Target, a bacterial transcriptional antiterminator: MDSYRPIACDLHDYLEIACLYRYRLLLELEDGVRFEAEARTTHTRAVRPGGGKEEYLEVAVEGATLLLRLDRLLAITALTEAALFGRIRLREEACSRASGMPSSHLGN

Starting antibody Fv, numbered sequentially along its heavy (H:) and light (L:) chains: VH: QVQLVQSGAEVKKPGASVKVSCKAFGYTFTDSSIHWVRQAPGQGLEWVGWIIIFAGMTNYAQKFQGRVTMTRDTSISTAYMELSRLRSDDTAVYYCARFDLVRPITEIWGQGTMVTVSS VL: DIQMTQSPSSVSASVGDRVTIACRASESVGNKLNWYQQRPGKAPQLLIYAATNLASGVPSRFSGSGSGTDFTLTINSLQPEDFATYYCQQYSAARRTFGGGTKLEIK

Predicted structure:
């Protein structure tokens, strides 16, 4: 079982704002997956004996509920007009150790 | 050159199963959902279900619950729809359609696969 | 599931006419409604999304209106290529549903 890696406490505020106002978010996952979803709420789940907690963001995608582990989120971007934040990075990008990475810009 | 290419026409007997493939080209397959829509000859469009590619999560129309399974193989950018216990009223063209999960929204349809179920 | 009722089921019209097609949902879908055009022998094509927004490349003679349960597709000044079947579809619920279709025929 892979251990959950908590995100920084101050980053939880952005998730709370997004859920409170039901923001449309662009979600970027650590594996490079990107998709738009509506923020709904957060969950905390106790792991098996001796374990800590896993935290999840509940979103709607295609009208269905999807739960996303917070430690798998690379970034969130609020797409809702007049939103209180833009793009917020939750994790370091996985390619930070890659040598020979092109100097060209990556997709947004 | 973004396109979806579906497997060829099928003729089946009642009670059999059919598995239709939908291969994606020219875009990031995992950034999408694939919807399946069918159309019986001379009839309207009927939504069968969707699969969110990166998650493997599915949702099916009520009338197909228990008879349809949607899967995907991300290594070959291919989605599948399998319909079991076929009946003659399952005779239809089956379309796959890409729905973009990242803005802007774009929509691409496959060419359709005719499935004929005859006794 | 959310039922979508289209009316009329068919319309006869001439080039240059204005045509209005209605779609009613059995419960509110907000603005989560698409319109599709399907020409004979072809896959459907997205015409309008989110009730009112023209899809890329769609001529301005098409417009969509409505929210909640009652929606309208309007085609101003029909062209020969507009004779097709039109479907509404809700995407508010995870289980999508189409309307029964409206066939637009040349008079």
């Amino acid at each position: 079982m892979d251990s959950y890696r908590p995100i920084a406490c101050d980053l939880h505020d952005y998730l709370e704002i997004a859920c409170l106002y039901r923001y449309r978010l662009l979600l970027e996952l650590e594996d490079g997956v990107r998709f738009e979803a509506e923020a709904r709420t957060t969950h905390t789940r106790a792991v098996r004996p001796g374990g800590g907690k896993e935290e999840y963001l509940e979103v709607a995608v295609e009208g269905a509920t999807l739960l996303l582990r917070l430690d798998r989120l690379l970034a969130i971007t609020a797409l809702t007009e007049a939103a209180l934040f833009g793009r917020i990075r939750l994790r370091e990008e996985a390619c930070s150790r890659a040598s020979g990475m092109p100097s060209s810009h990556l997709g947004n | 050159q973004v396109q979806l290419v579906q497997s060829g026409a099928e003729v089946k007997k009642p009670g059999a199963s059919v598995k239709v493939s939908c291969k994606a080209f020219g875009y990031t397959f995992t950034d999408s959902s694939i919807h399946w829509v069918r159309q019986a000859p001379g009839q309207g469009l009927e939504w069968v279900g969707w699969i969110i590619i990166f998650a493997g999560m599915t949702n099916y129309a009520q009338k197909f619950q228990g008879r349809v399974t949607m899967t995907r193989d991300t290594s070959i950018s291919t989605a599948y729809m399998e319909l079991s216990r076929l009946r003659s009223d399952d005779t239809a063209v089956y379309y796959c359609a890409r729905f973009d999960l990242v803005r802007p929204i774009t929509e691409i349809w496959g060419q359709g696969t005719m499935v004929t179920v005859s006794s | 599931d959310i039922q979508m009722t289209q009316s009329p089921s068919s319309v006869s019209a001439s080039v240059g006419d204005r045509v209005t097609i209605a779609c009613r949902a059995s419960e509110s879908v907000g603005n989560k409604l698409n319109w599709y055009q399907q020409r004979p022998g072809k896959a459907p094509q997205l015409l309008i999304y989110a009730a009112t927004n023209l899809a890329s490349g769609v001529p301005s003679r098409f417009s969509g209106s409505g929210s909640g349960t009652d929606f309208t597709l309007t085609i101003n000044s029909l062209q020969p290529e507009d004779f097709a079947t039109y479907y509404c579809q809700q995407y508010s619920a995870a289980r999508r549903t189409f309307g029964g279709g409206t066939k637009l025929e040349i008079k």

Every structure and binding outcome described here is a computational prediction, not a measurement.

## Trial 1: L:Ser92

Problem: Is binding lost with the replacement of L:serine 92 to leucine in CDR-L3?

Solution: No, predicted binding improves, and this variant becomes the template. Both side chains only graze target Gly63. Elsewhere, H:Phe99 gains packing against target Glu62 and H:Pro104 against target Glu36, while H:Ser33 loses its packing on Glu62. The local contacts do not explain the gain.

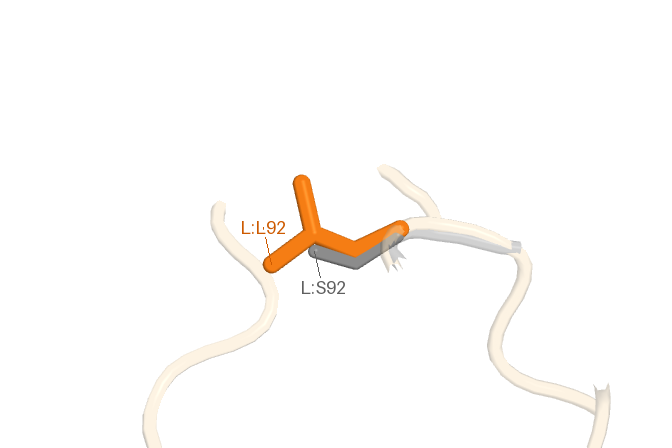
L:serine 92 (gray) to leucine (orange), with no target residue (blue in other close-ups) near enough to draw. Here and below, any dashes link polar atoms that lie close in one sampled model; the description keeps to bonds found in a majority of the models.

## Trial 2: H:Phe54

Problem: Does H:phenylalanine 54 to tryptophan, in CDR-H2, give better affinity than the template has?

Solution: No, predicted affinity is far poorer. Phenylalanine rests on a hydrophobic patch of target Leu29, Val33, Phe35 and Leu66. The variant cannot be placed reliably on the target, so a poor fit of the larger ring is only an inference.

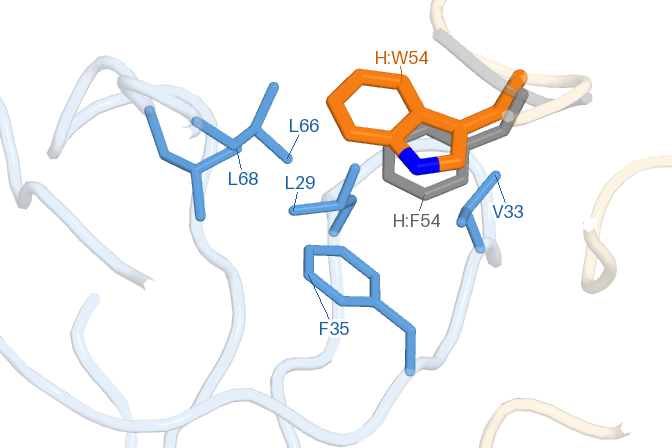
H:phenylalanine 54 to tryptophan, overlaid on the template's pose, with target Leu29, Val33, Phe35 and Leu66.

## Trial 3: H:Ala55

Problem: Would H:alanine 55 to serine, in CDR-H2, likely compromise the binder's hold?

Solution: Yes, the modelled hold is much weaker. Alanine just brushes target Leu66, and with serine no dependable binding arrangement emerges. A hydroxyl may be unwelcome beside the hydrophobic patch.

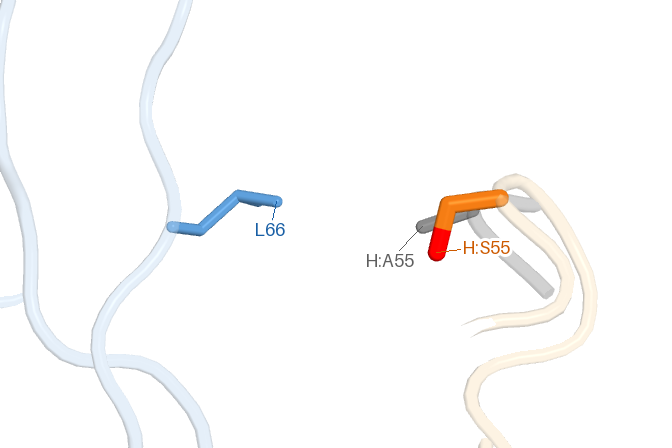
H:alanine 55 to serine, overlaid on the template's pose, with target Leu66.

## Trial 4: H:Pro104

Problem: What impact does H:proline 104 to leucine, in CDR-H3, have on binding strength?

Solution: Computed binding strength increases, and leucine joins the template. Like proline, it lies against target Glu36. H:Val102 now reaches target Leu26 and L:Ala94 meets target Gly63, though H:Ile52 leaves target Glu62. Removing proline's backbone constraint may let the loop settle better, provided the new side chain keeps the contact.

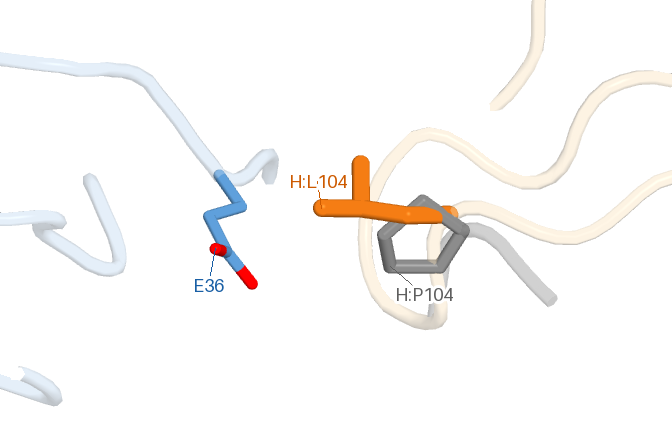
H:proline 104 to leucine, with target Glu36.

## Trial 5: H:Phe99

Problem: Does H:phenylalanine 99 to glycine, in CDR-H3, weaken binding?

Solution: Yes, predicted binding falls sharply. The ring leans on target Glu62, whereas glycine makes no lasting contact. The hydrogen bond from H:His35 to Glu62 also disappears, as do the contacts of H:Asp31 and H:Val102 with target Arg34. The ring probably braces the surrounding interface.

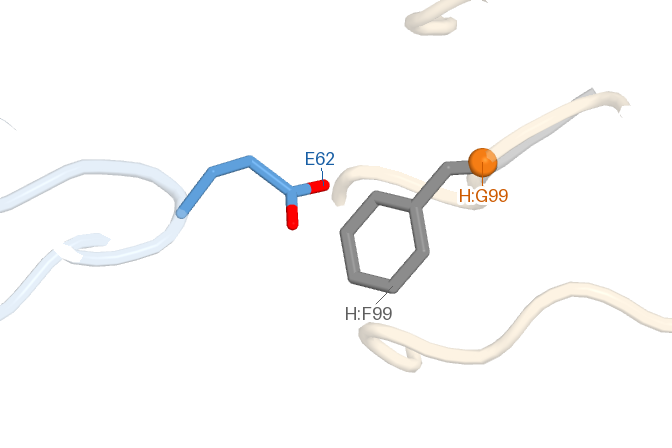
H:phenylalanine 99 to glycine, with target Glu62.

## Trial 6: L:Leu92

Problem: Is binding lost with L:leucine 92 to tryptophan in CDR-L3?

Solution: Yes, binding is predicted to decline steeply. Leucine scarcely reaches target Gly63, and the tryptophan variant has no trustworthy placement. So faint a contact explains little, though the bulky indole might disturb neighbouring loops.

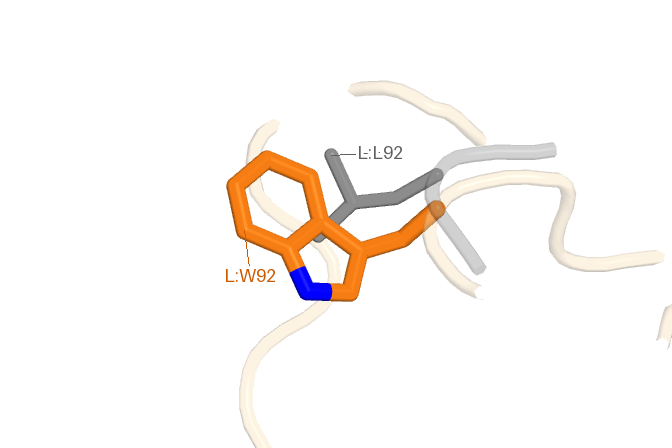
L:leucine 92 to tryptophan, with no target residue near enough to draw.

## Trial 7: H:Phe54

Problem: Does H:phenylalanine 54 to leucine give better affinity than the template has?

Solution: No, expected affinity is much poorer. Phenylalanine covers target Leu29, Val33, Phe35 and Leu66, while the leucine variant's position is uncertain. Hydrophobicity alone seems insufficient, and the patch may need a flat ring of this size.

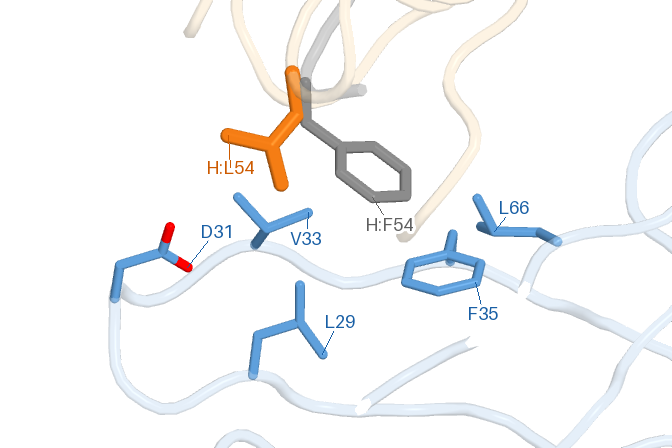
H:phenylalanine 54 to leucine, overlaid on the template's pose, with target Leu29, Val33, Phe35 and Leu66.

## Trial 8: H:Asp31

Problem: Would H:aspartate 31 to asparagine, in CDR-H1, likely compromise the hold?

Solution: Unlikely; the hold is predicted to tighten, and asparagine enters the template. It keeps the hydrogen bond to the backbone of target Arg34 and adds packing against that residue. H:Ile52 regains target Glu62, while H:Val102 loses target Leu26. A neutral amide, able to both donate and accept hydrogen bonds, may suit this strand better than a carboxylate.

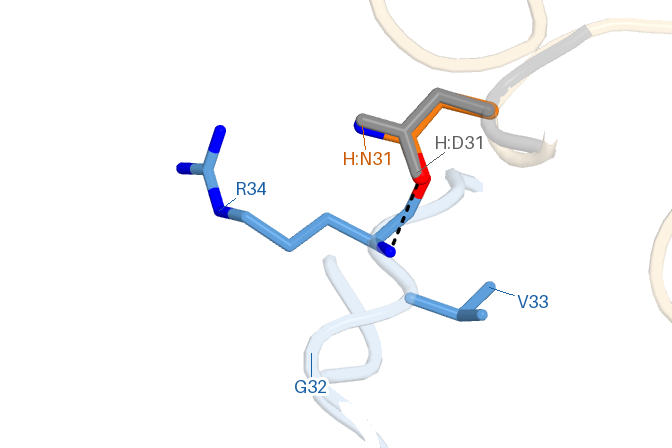
H:aspartate 31 to asparagine, with target Gly32, Val33 and Arg34.

## Trial 9: H:Leu101

Problem: How does H:leucine 101 to tyrosine, in CDR-H3, affect binding strength?

Solution: Modelled binding strength decreases greatly. Tyrosine keeps leucine's packing against target Phe35 and Glu62 and adds Val61, but the backbone-to-backbone hydrogen bond with target Glu36 is gone. H:Met57 also loses target Leu66. The larger side chain may push the loop out of alignment with the target strand.

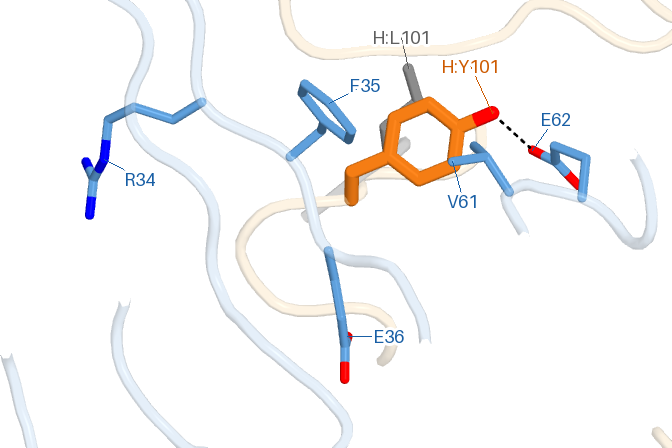
H:leucine 101 to tyrosine, with target Phe35, Glu36, Val61 and Glu62.

## Trial 10: H:Trp50

Problem: Does H:tryptophan 50 to phenylalanine, in CDR-H2, weaken binding?

Solution: No, predicted binding looks about the same, and the template keeps tryptophan. The smaller ring holds target Glu62 but gives up Ala64. H:Ile52 loses Glu62, while H:Val102 gains target Leu26. Either aromatic ring appears adequate against the glutamate.

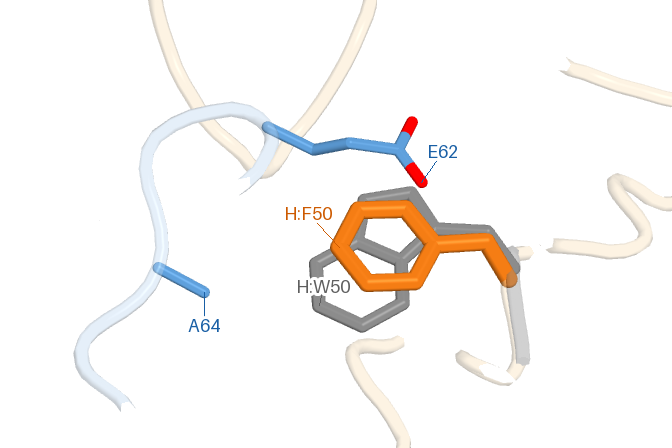
H:tryptophan 50 to phenylalanine, with target Glu62 and Ala64.

## Trial 11: H:Thr30

Problem: Is binding lost with H:threonine 30 to tyrosine in CDR-H1?

Solution: No, computed binding is roughly preserved, and threonine stays. Tyrosine turns a glancing contact with target Val33 into real packing. H:Asn31 also gains Val33, and H:Val102 gains target Leu26. These additions evidently bring little net benefit.

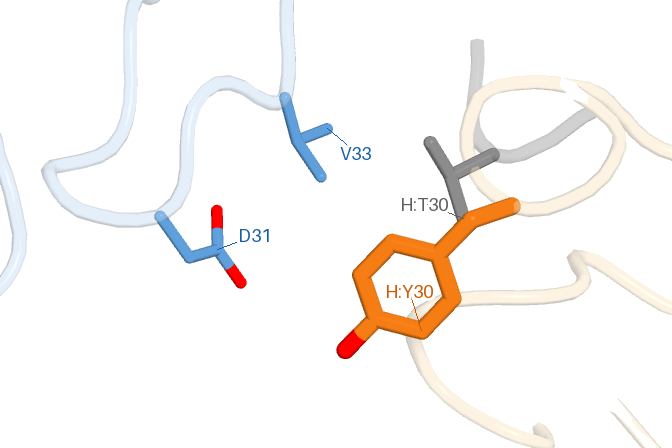
H:threonine 30 to tyrosine, with target Asp31 and Val33.

## Trial 12: H:Leu104

Problem: Does H:leucine 104 to isoleucine give better affinity than the template has?

Solution: No, predicted affinity is far poorer. Leucine sits against target Glu36, but isoleucine finds no stable contact, and both H:His35 and H:Phe99 lose target Glu62. Branching next to the backbone, unlike leucine's more distant fork, may distort CDR-H3.

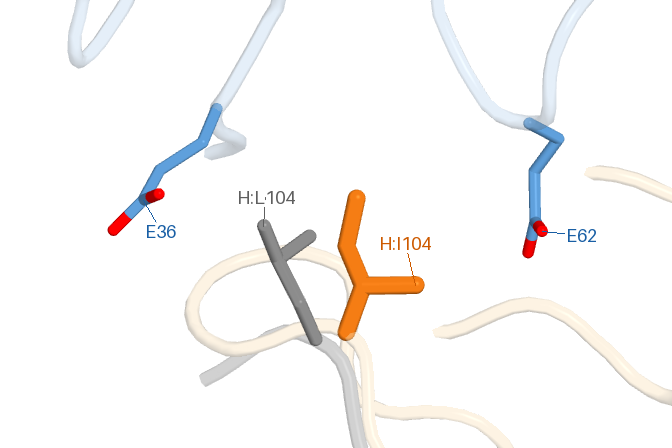
H:leucine 104 to isoleucine, with target Glu36 and Glu62.

## Trial 13: H:Asn31

Problem: Would H:asparagine 31 to proline likely compromise the hold?

Solution: Yes, the hold is expected to loosen. Proline only skims target Val33 and Arg34, giving up asparagine's packing and its hydrogen bond to the Arg34 backbone. That bond, which aspartate also makes, probably helps anchor CDR-H1.

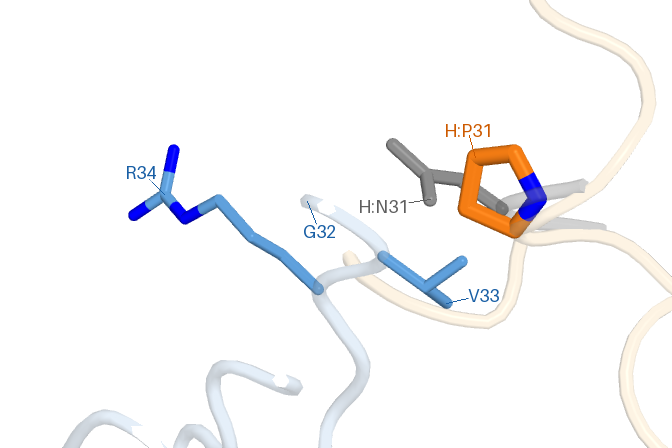
H:asparagine 31 to proline, with target Gly32, Val33 and Arg34.

## Trial 14: L:Leu92

Problem: What impact does L:leucine 92 to serine have on binding strength?

Solution: Predicted strength is essentially unaffected, and the template retains leucine. Either residue makes only marginal contact with target Gly63. Leucine's advantage in the first trial thus seems to depend on context, fading once H:Leu104 and H:Asn31 are present.

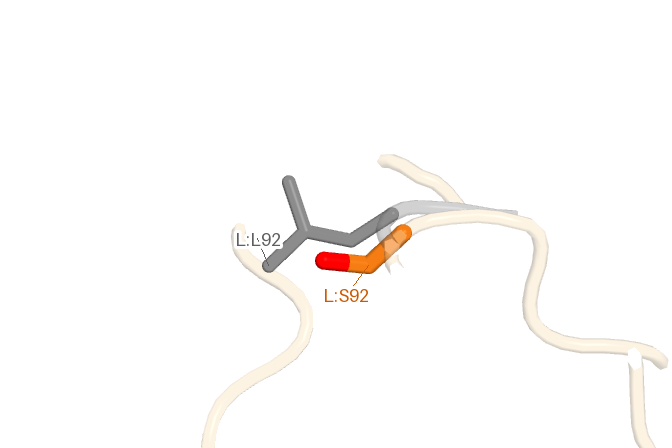
L:leucine 92 to serine, with no target residue near enough to draw.

## Trial 15: H:Phe54

Problem: Does H:phenylalanine 54 to tryptophan weaken binding in the current template?

Solution: Yes, it does in the prediction, though less severely than before. Tryptophan keeps target Leu29, Val33, Phe35 and Leu66 and adds Leu68, while H:Val102 gains target Leu26. However, H:Met57 loses Leu66. The larger ring may reach farther at the cost of overall fit.

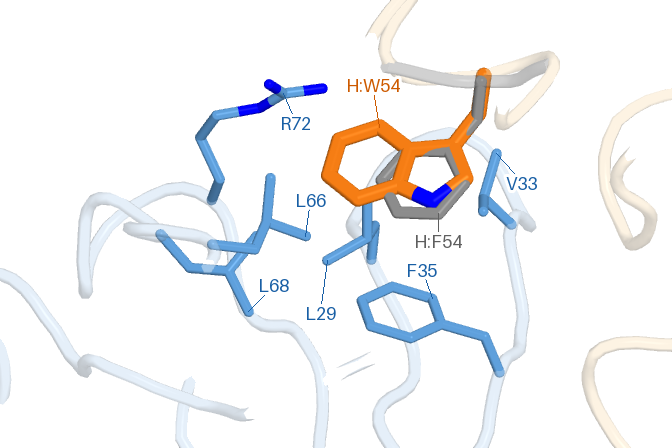
H:phenylalanine 54 to tryptophan, with target Leu29, Val33, Phe35, Leu66 and Leu68.

## Trial 16: H:Met57

Problem: Is binding lost with H:methionine 57 to leucine in CDR-H2?

Solution: No, modelled binding is about preserved, and methionine stays. Methionine lies against target Leu66, whereas the shorter leucine merely brushes Thr65 and Leu66. This contact seems dispensable, so its loss alone is unlikely to explain trials 9 and 15.

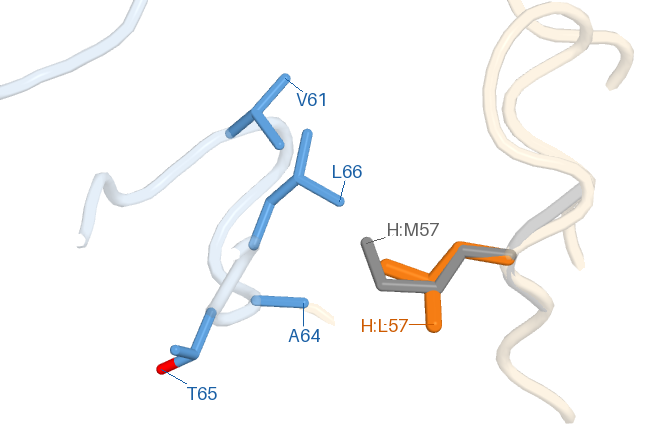
H:methionine 57 to leucine, with target Val61, Ala64, Thr65 and Leu66.

## What the predictions favor

The best design carries L:serine 92 to leucine, H:proline 104 to leucine and H:aspartate 31 to asparagine. It is predicted to bind far better than the start, with a confidently modelled interface.

Final sequence: VH: QVQLVQSGAEVKKPGASVKVSCKAFGYTFTNSSIHWVRQAPGQGLEWVGWIIIFAGMTNYAQKFQGRVTMTRDTSISTAYMELSRLRSDDTAVYYCARFDLVRLITEIWGQGTMVTVSS VL: DIQMTQSPSSVSASVGDRVTIACRASESVGNKLNWYQQRPGKAPQLLIYAATNLASGVPSRFSGSGSGTDFTLTINSLQPEDFATYYCQQYLAARRTFGGGTKLEIK

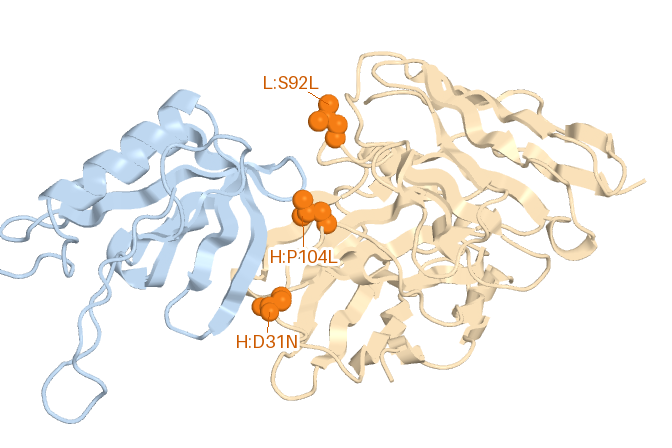
The final complex, with the target pale blue, the binder pale orange and the replaced side chains as orange spheres.

The predictions favor surrounding target Glu62 with hydrogen bonds from H:Ser33 and H:His35, a salt bridge from L:Arg96, and packing from H:Ile52, H:Phe99 and an aromatic ring at H:50. The target's hydrophobic patch prefers phenylalanine at H:54, with alanine beside it at H:55. Along the target strand from Arg34 to Glu36, the favored residues are a hydrogen-bonding amide at H:31 and leucines at H:101, for backbone pairing, and H:104, for packing.

H:30 and H:57 tolerate the replacements tried, and L:92 accepts serine or leucine. The predictions argue against resizing H:54, serine at H:55, glycine at H:99, tyrosine at H:101, isoleucine at H:104, proline at H:31 and tryptophan at L:92. Preserving the fit around target Glu62 and the hydrogen bonds to the strand appears to matter more than adding contacts.